Designing a minibinder against a phage ABA sandwich domain-containing protein

A phenylalanine on a beta strand, with two isoleucines and several lysines nearby, marks the binding site on our target, a phage ABA sandwich domain-containing protein. All structures and binding effects here are model predictions, so experiments might show something different.

Target sequence: MKNNEYPTWLVSLDIAQELKEIGFDERCLFAFDAEKNDLYLIQREKKECVWYEDVSLLYEPVVPPDSFLIPTWDDILAWFRAKGYKITFKDINIGTQCAFYHLDIKEGHTFSYFAKKYEKAREGLVMKLIEVHKEFGNNIKRFD

Starting binder: PSEKDVRIAIKVFAEILHETDGGPMPELIEEVKRRFKKNGVDPDKAAEYIDLIMNYPEYSKRVVKFMRELRQ

The helical binder has 72 residues, so every residue numbered 90 or above belongs to the target. From helix 1, Phe13 and Leu17 rest on target Phe114 and Ile94. Asp21, Gly23 and Met25 pair their backbones with those of target Lys116, Phe114 and Ser112, while helices 3 and 4 meet the stretch from Lys90 to Ile94. Each mutant is made from, and compared with, the best design so far, called the template.

1. For leucine 17 to glutamate with threonine 20 to aspartate, the predicted effect on binding is strongly unfavorable. In helix 1, Leu17 lies against target Ile94, Phe114 and Lys116, while Thr20 only grazes Lys116. The mutant cannot be placed reliably on the target, perhaps because burying a carboxylate on a nonpolar surface is costly.

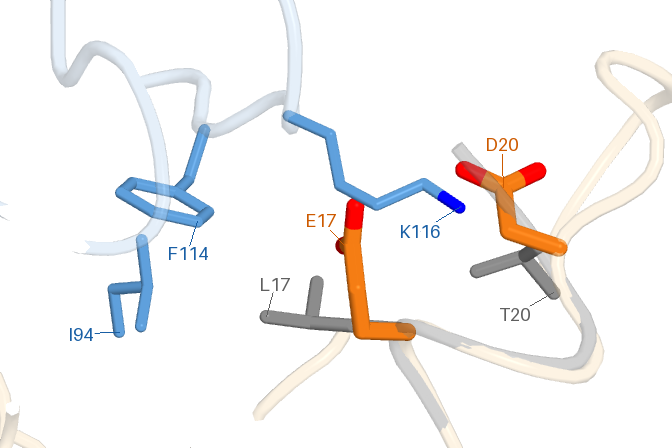
Leucine 17 to glutamate and threonine 20 to aspartate, overlaid on the template's pose, with old side chains gray, new ones orange, and target Ile94, Phe114 and Lys116 blue. Throughout, dashed lines are the polar contacts of just the one model drawn; the text goes by what most predictions agree on, which may be fewer bonds.

2. Between the template and the mutant with leucine 28 to asparagine and lysine 61 to serine, the better predicted binder is the template, by far. Leu28 only brushes target Phe114, as Lys61 does Asn93, so contacts hardly explain why no clear binding mode remains. Leu28 may help anchor helix 2 within the binder.

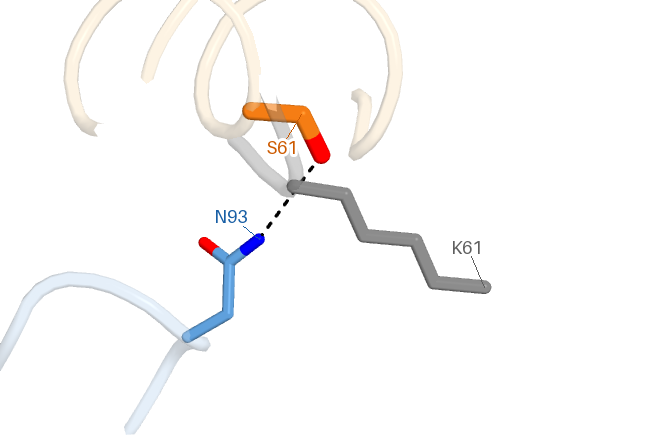
Lysine 61 to serine, beside target Asn93.

3. In the model, proline 24 to glutamine with proline 57 to glutamate appears neutral. Gln24 lies on target Phe111 and Tyr113 as the loop proline does, and position 57 in helix 4 still just skims Asn93. Thr20 gains a backbone hydrogen bond to target Lys116. Neither proline seems essential, but the changes are not kept.

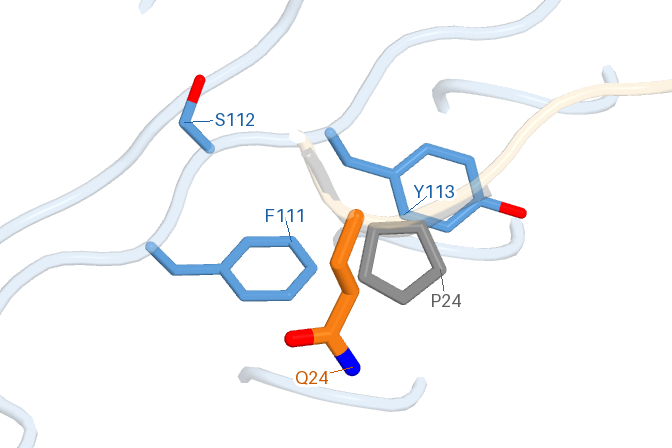
Proline 24 to glutamine, with target Phe111, Ser112 and Tyr113.

4. The computed effect of glycine 23 to alanine with methionine 67 to phenylalanine is very unfavorable. In the template, the Gly23 backbone bonds to target Phe114, and Met67 in helix 4 lightly touches Lys116. Added bulk at either position could be responsible, but the mutant's placement is too uncertain to tell.

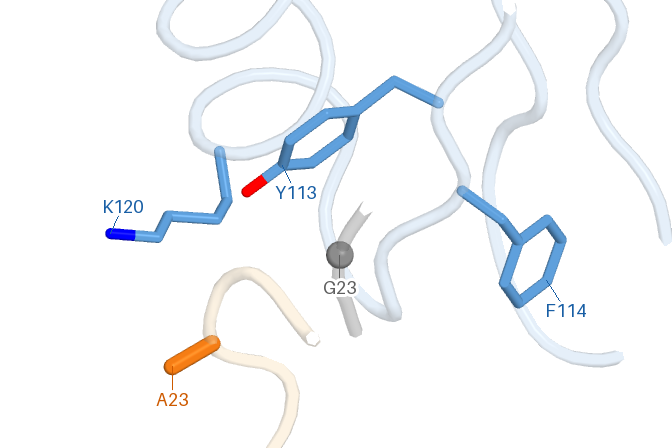
Glycine 23 to alanine, overlaid on the template's pose near target Tyr113, Phe114 and Lys120.

5. Of the template and the mutant carrying phenylalanine 13 to tryptophan and methionine 25 to valine, the template is expected to bind far better. Phe13 covers target Ile94 and Phe114, and Met25 lies along Ser112 and Tyr113. No convincing complex emerges. The larger ring may not fit, or the branched valine may disturb backbone pairing.

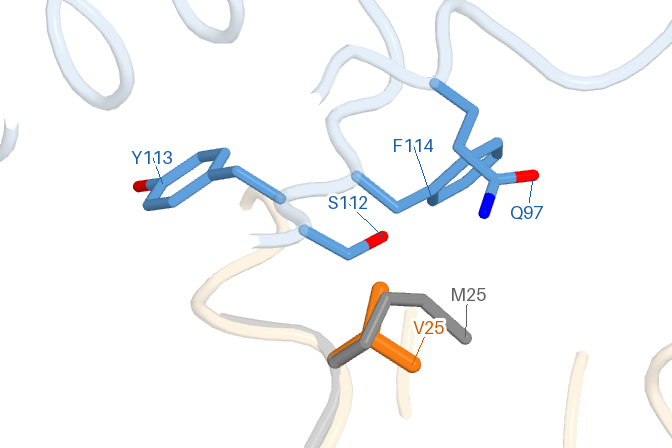
Methionine 25 to valine, with target Ser112, Tyr113 and Phe114.

6. As modelled, isoleucine 53 to arginine with serine 60 to arginine appears to compromise binding severely. Ile53 in helix 3 borders target Ile92 and Ile94, and Ser60 in helix 4 hydrogen-bonds to Asn93. The mutant finds no dependable position, plausibly because long, charged side chains crowd this largely nonpolar patch.

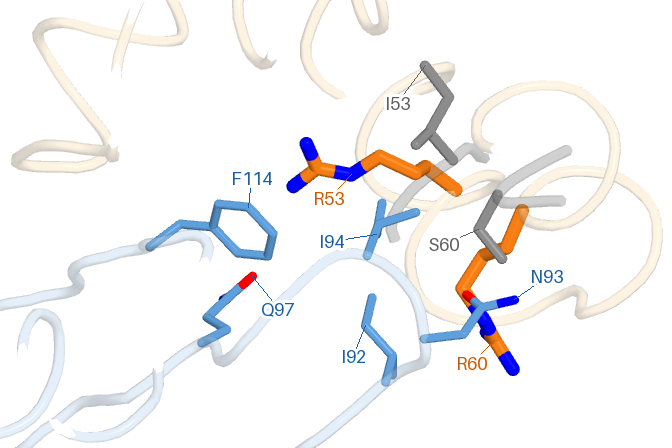
Serine 60 to arginine and isoleucine 53 to arginine, near target Ile92, Asn93 and Ile94.

7. For aspartate 21 to glutamine with serine 60 to threonine, the predicted effect is strongly unfavorable. Asp21, in the loop, forms a salt bridge with target Lys116 and also contacts Lys120. Glutamine removes that charge, while threonine adds a methyl group near target Asn93. Either could explain why the complex becomes ill-defined.

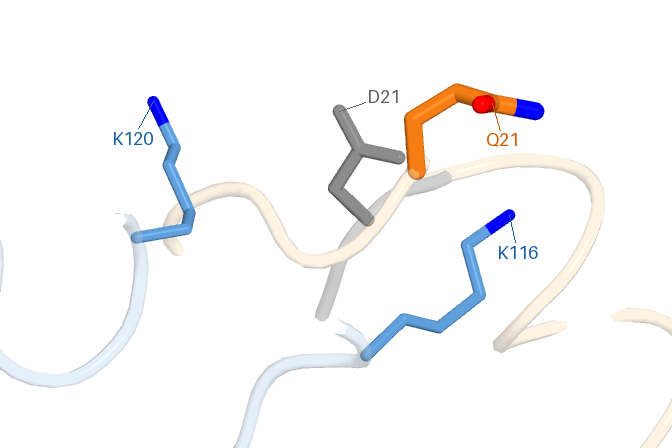
Aspartate 21 to glutamine, overlaid on the template's pose beside target Lys116 and Lys120.

8. Between the template and the mutant with proline 24 to glycine and asparagine 55 to glutamine, the better predicted binder is the template. Gly24 gives up the packing on target Phe111 and Tyr113, Met25 also loses its hold on Tyr113, and Gln55 in helix 3 drops the hydrogen bond to Lys90. A new backbone bond between Thr20 and target Lys116 apparently does not compensate.

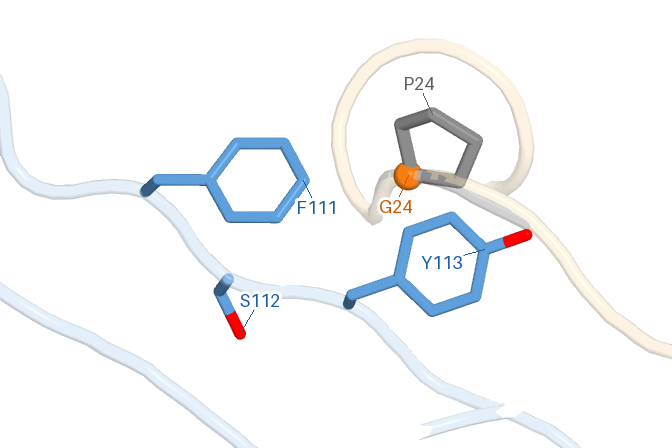
Proline 24 to glycine, with target Phe111, Ser112 and Tyr113.

9. In the model, aspartate 21 to leucine with leucine 28 to alanine appears to weaken binding greatly, leaving no trustworthy arrangement. Leucine cannot replace the salt bridge to target Lys116, and alanine removes nonpolar bulk near Phe114. Both positions have featured in earlier large losses, though never alone.

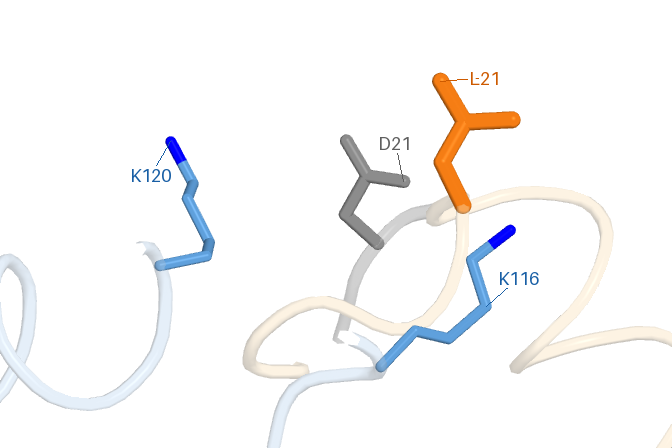
Aspartate 21 to leucine, overlaid on the template's pose beside target Lys116 and Lys120.

10. The computed effect of isoleucine 50 to valine with methionine 54 to leucine is favorable, and this mutant becomes the template. Both positions lie in helix 3, and residue 50 makes no lasting target contact before or after. Met54 touches target Ile92 and Phe114, whereas Leu54 keeps only Phe114, and Leu17 loses a backbone hydrogen bond to Lys116. These losses do not explain the gain, which may come from better packing within the binder.

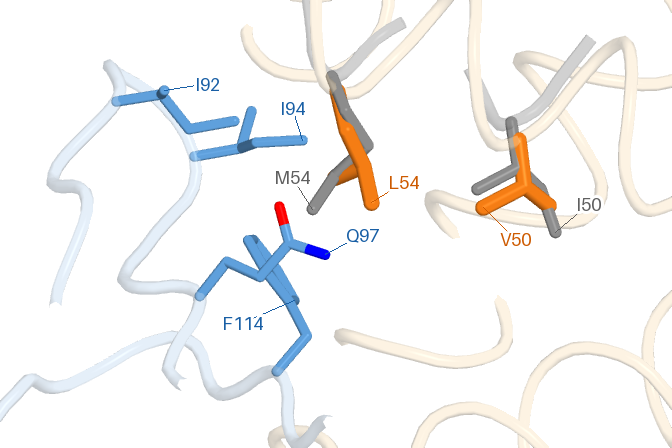
Methionine 54 to leucine and isoleucine 50 to valine, with target Ile92, Ile94 and Phe114.

11. Of the new template and the mutant carrying leucine 17 to arginine and leucine 54 to alanine, the template is expected to bind far better. Both leucines press on target Phe114, and without them the binder cannot be positioned with confidence. A charge on one side and a gap on the other probably suit that ring poorly.

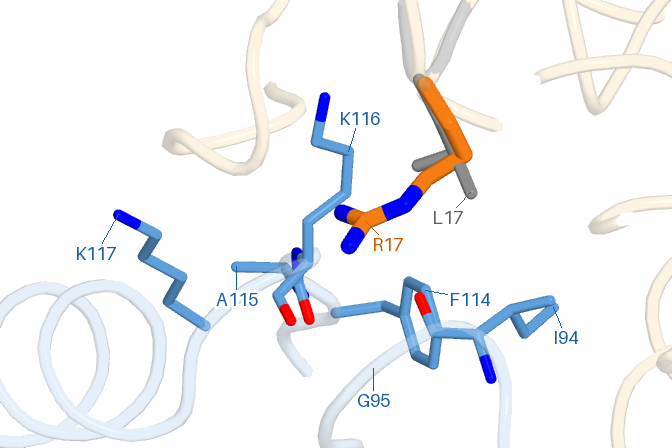
Leucine 17 to arginine, overlaid on the template's pose near target Ile94, Phe114 and Lys116.

12. As modelled, phenylalanine 13 to leucine with leucine 54 to alanine appears to compromise binding severely. Leu13 no longer holds target Ile94 or Phe114, and Ala54 leaves Phe114 and merely grazes Ile92. Elsewhere, backbone hydrogen bonds shift and Met25 reaches Phe114, but Pro24 comes off Phe111 and Ser60 off Ile94. The smaller side chains seem to leave the hydrophobic center underfilled.

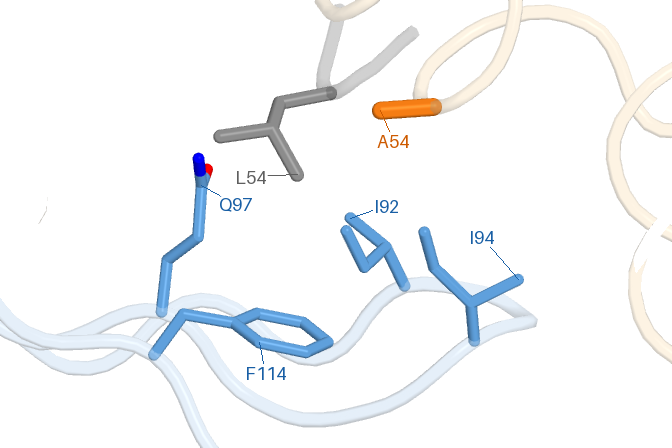
Leucine 54 to alanine, with target Ile92, Ile94 and Phe114.

13. For aspartate 21 to tyrosine with methionine 67 to glutamine, the predicted effect is unfavorable. Tyr21 preserves the backbone bond to target Lys116 and the packing on Lys116 and Lys120, but not the salt bridge. Met67 rests on Lys116 in this template, whereas Gln67 only skims it and Ile94. Both changes thus appear to loosen the grip on the same lysine.

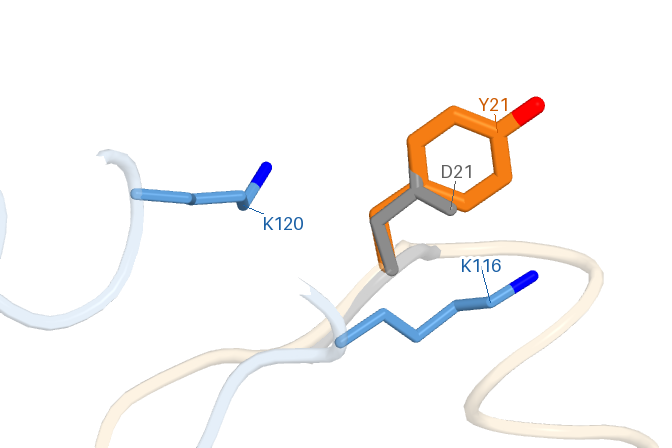
Aspartate 21 to tyrosine, beside target Lys116 and Lys120.

14. Between the template and the mutant with aspartate 21 to tyrosine and proline 24 to tryptophan, the better predicted binder is the template, by a wide margin. The charge facing target Lys116 is gone again, and now no clear binding mode survives. Since the previous mutant stays in place with Tyr21, tryptophan may be too bulky beside target Phe111 and Tyr113.

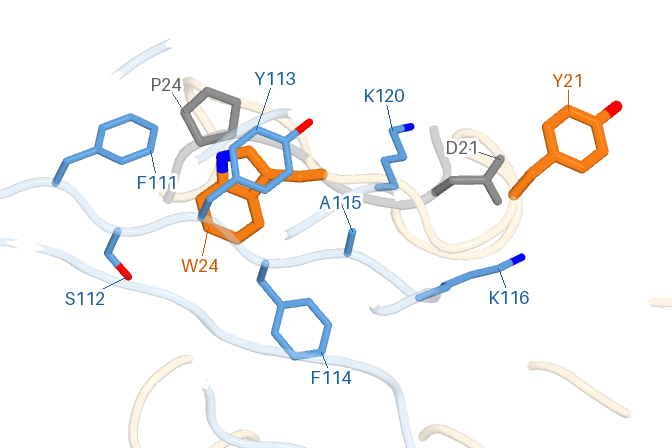
Proline 24 to tryptophan and aspartate 21 to tyrosine, overlaid on the template's pose along target Phe111, Tyr113, Lys116 and Lys120.

15. In the model, glycine 23 to methionine with methionine 67 to leucine appears to weaken binding. Met23 retains the backbone bond to target Phe114, so that pairing does not require glycine. However, Leu67 loses target Lys116 and Phe13 comes off Phe114. Leu17 and Thr20 gain backbone bonds to Lys116, Thr20 giving up Lys120, but the lost packing seems to matter more.

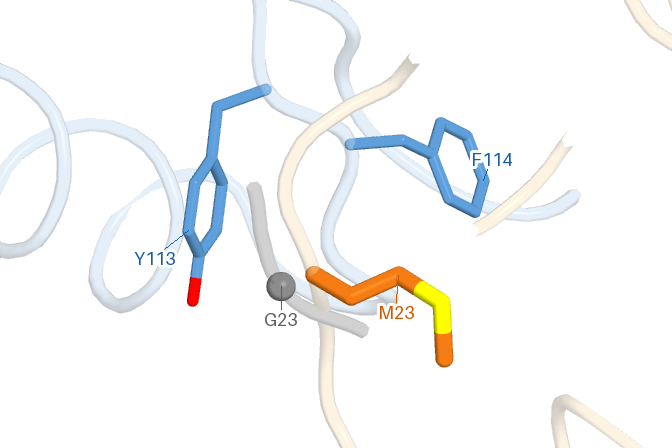
Glycine 23 to methionine, with target Tyr113 and Phe114.

16. The computed effect of phenylalanine 13 to isoleucine with methionine 25 to valine is very unfavorable, and the complex is poorly defined. Isoleucine removes the ring that meets target Ile94 and Phe114, and valine shortens the side chain along Ser112 and Tyr113. Mutant 5 also carries Val25, so position 13 cannot be singled out.

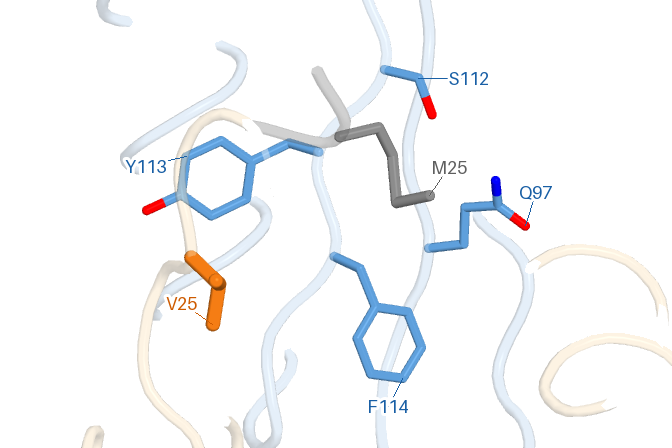
Methionine 25 to valine, overlaid on the template's pose near target Ser112, Tyr113 and Phe114.

17. Of the template and the mutant carrying leucine 17 to lysine and isoleucine 53 to phenylalanine, the template is expected to bind far better. Once more, a charge at the position facing target Ile94 and Phe114 accompanies an unreliable placement, suggesting that neither sign is welcome. Phe53 might also crowd the edge of target Ile94, which Ile53 only brushes.

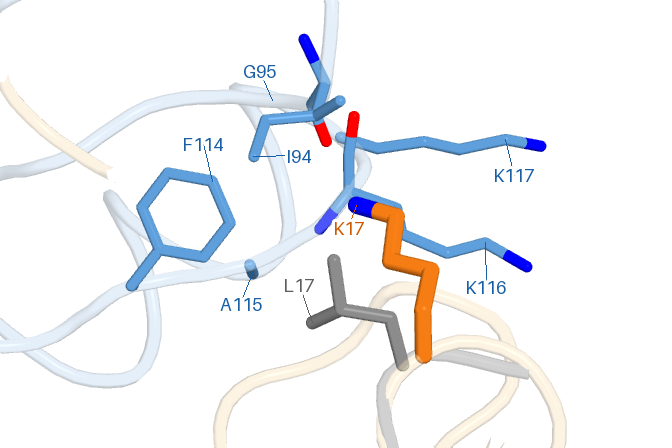
Leucine 17 to lysine, overlaid on the template's pose near target Ile94, Phe114 and Lys116.

18. As modelled, lysine 61 to glutamate with valine 64 to leucine appears to boost binding, and both helix 4 changes are kept. Where Lys61 scarcely reaches target Asn93, Glu61 hydrogen-bonds to it, a carboxylate being a good acceptor. Leu64 sits on Asn93 and Ile94 as valine does, perhaps filling the space more fully. Either change, or both, may supply the gain.

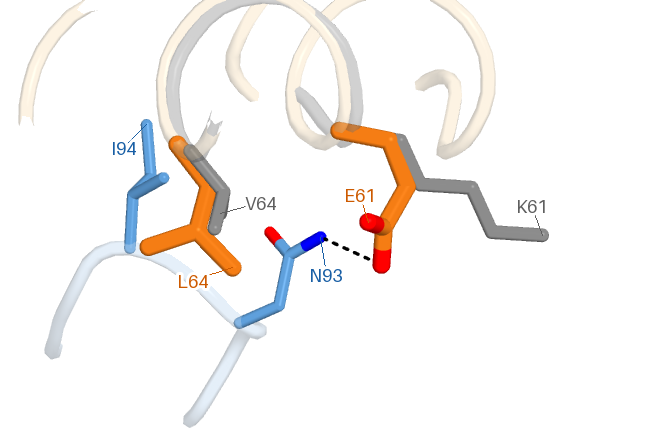
Valine 64 to leucine and lysine 61 to glutamate, beside target Asn93 and Ile94.

The best design overall is mutant 18, which combines isoleucine 50 to valine, methionine 54 to leucine, lysine 61 to glutamate and valine 64 to leucine. It is predicted to bind far better than the starting binder, with a confidently modelled interface.

Final binder: PSEKDVRIAIKVFAEILHETDGGPMPELIEEVKRRFKKNGVDPDKAAEYVDLILNYPEYSERVLKFMRELRQ

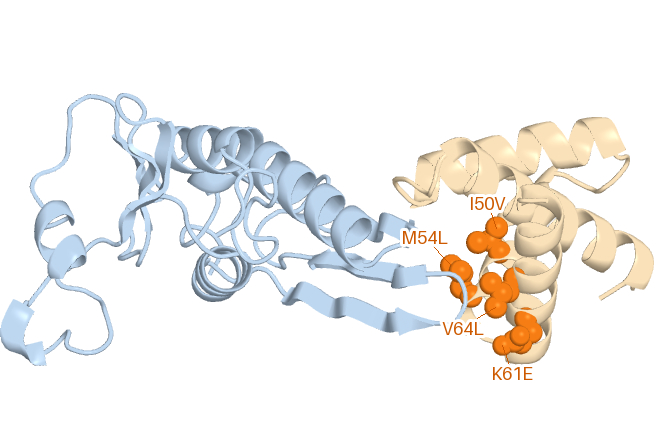
The whole final complex, with the target pale blue, the binder pale orange and side chains that differ from the start as orange spheres.

What does this target want? Because the changes come in pairs, preferences at single positions are inferences. The predictions favor a well-filled hydrophobic cover over target Phe114 and Ile94, built from binder Phe13, Leu17, Leu54, Val63 and Leu64. Beside it, they favor backbone pairing through binder positions 21, 23 and 25, with aspartate at 21 for target Lys116, glycine at 23, proline or glutamine at 24, and methionine at 25. At the rim, they favor Asn55 for target Lys90, Ser60 and Glu61 as hydrogen-bond partners for Asn93, and Met67 against Lys116. They argue against a charge at binder position 17, losing the charge at 21, resizing Phe13, glycine or tryptophan at 24, valine at 25, alanine at 28 or 54, and arginines at 53 and 60.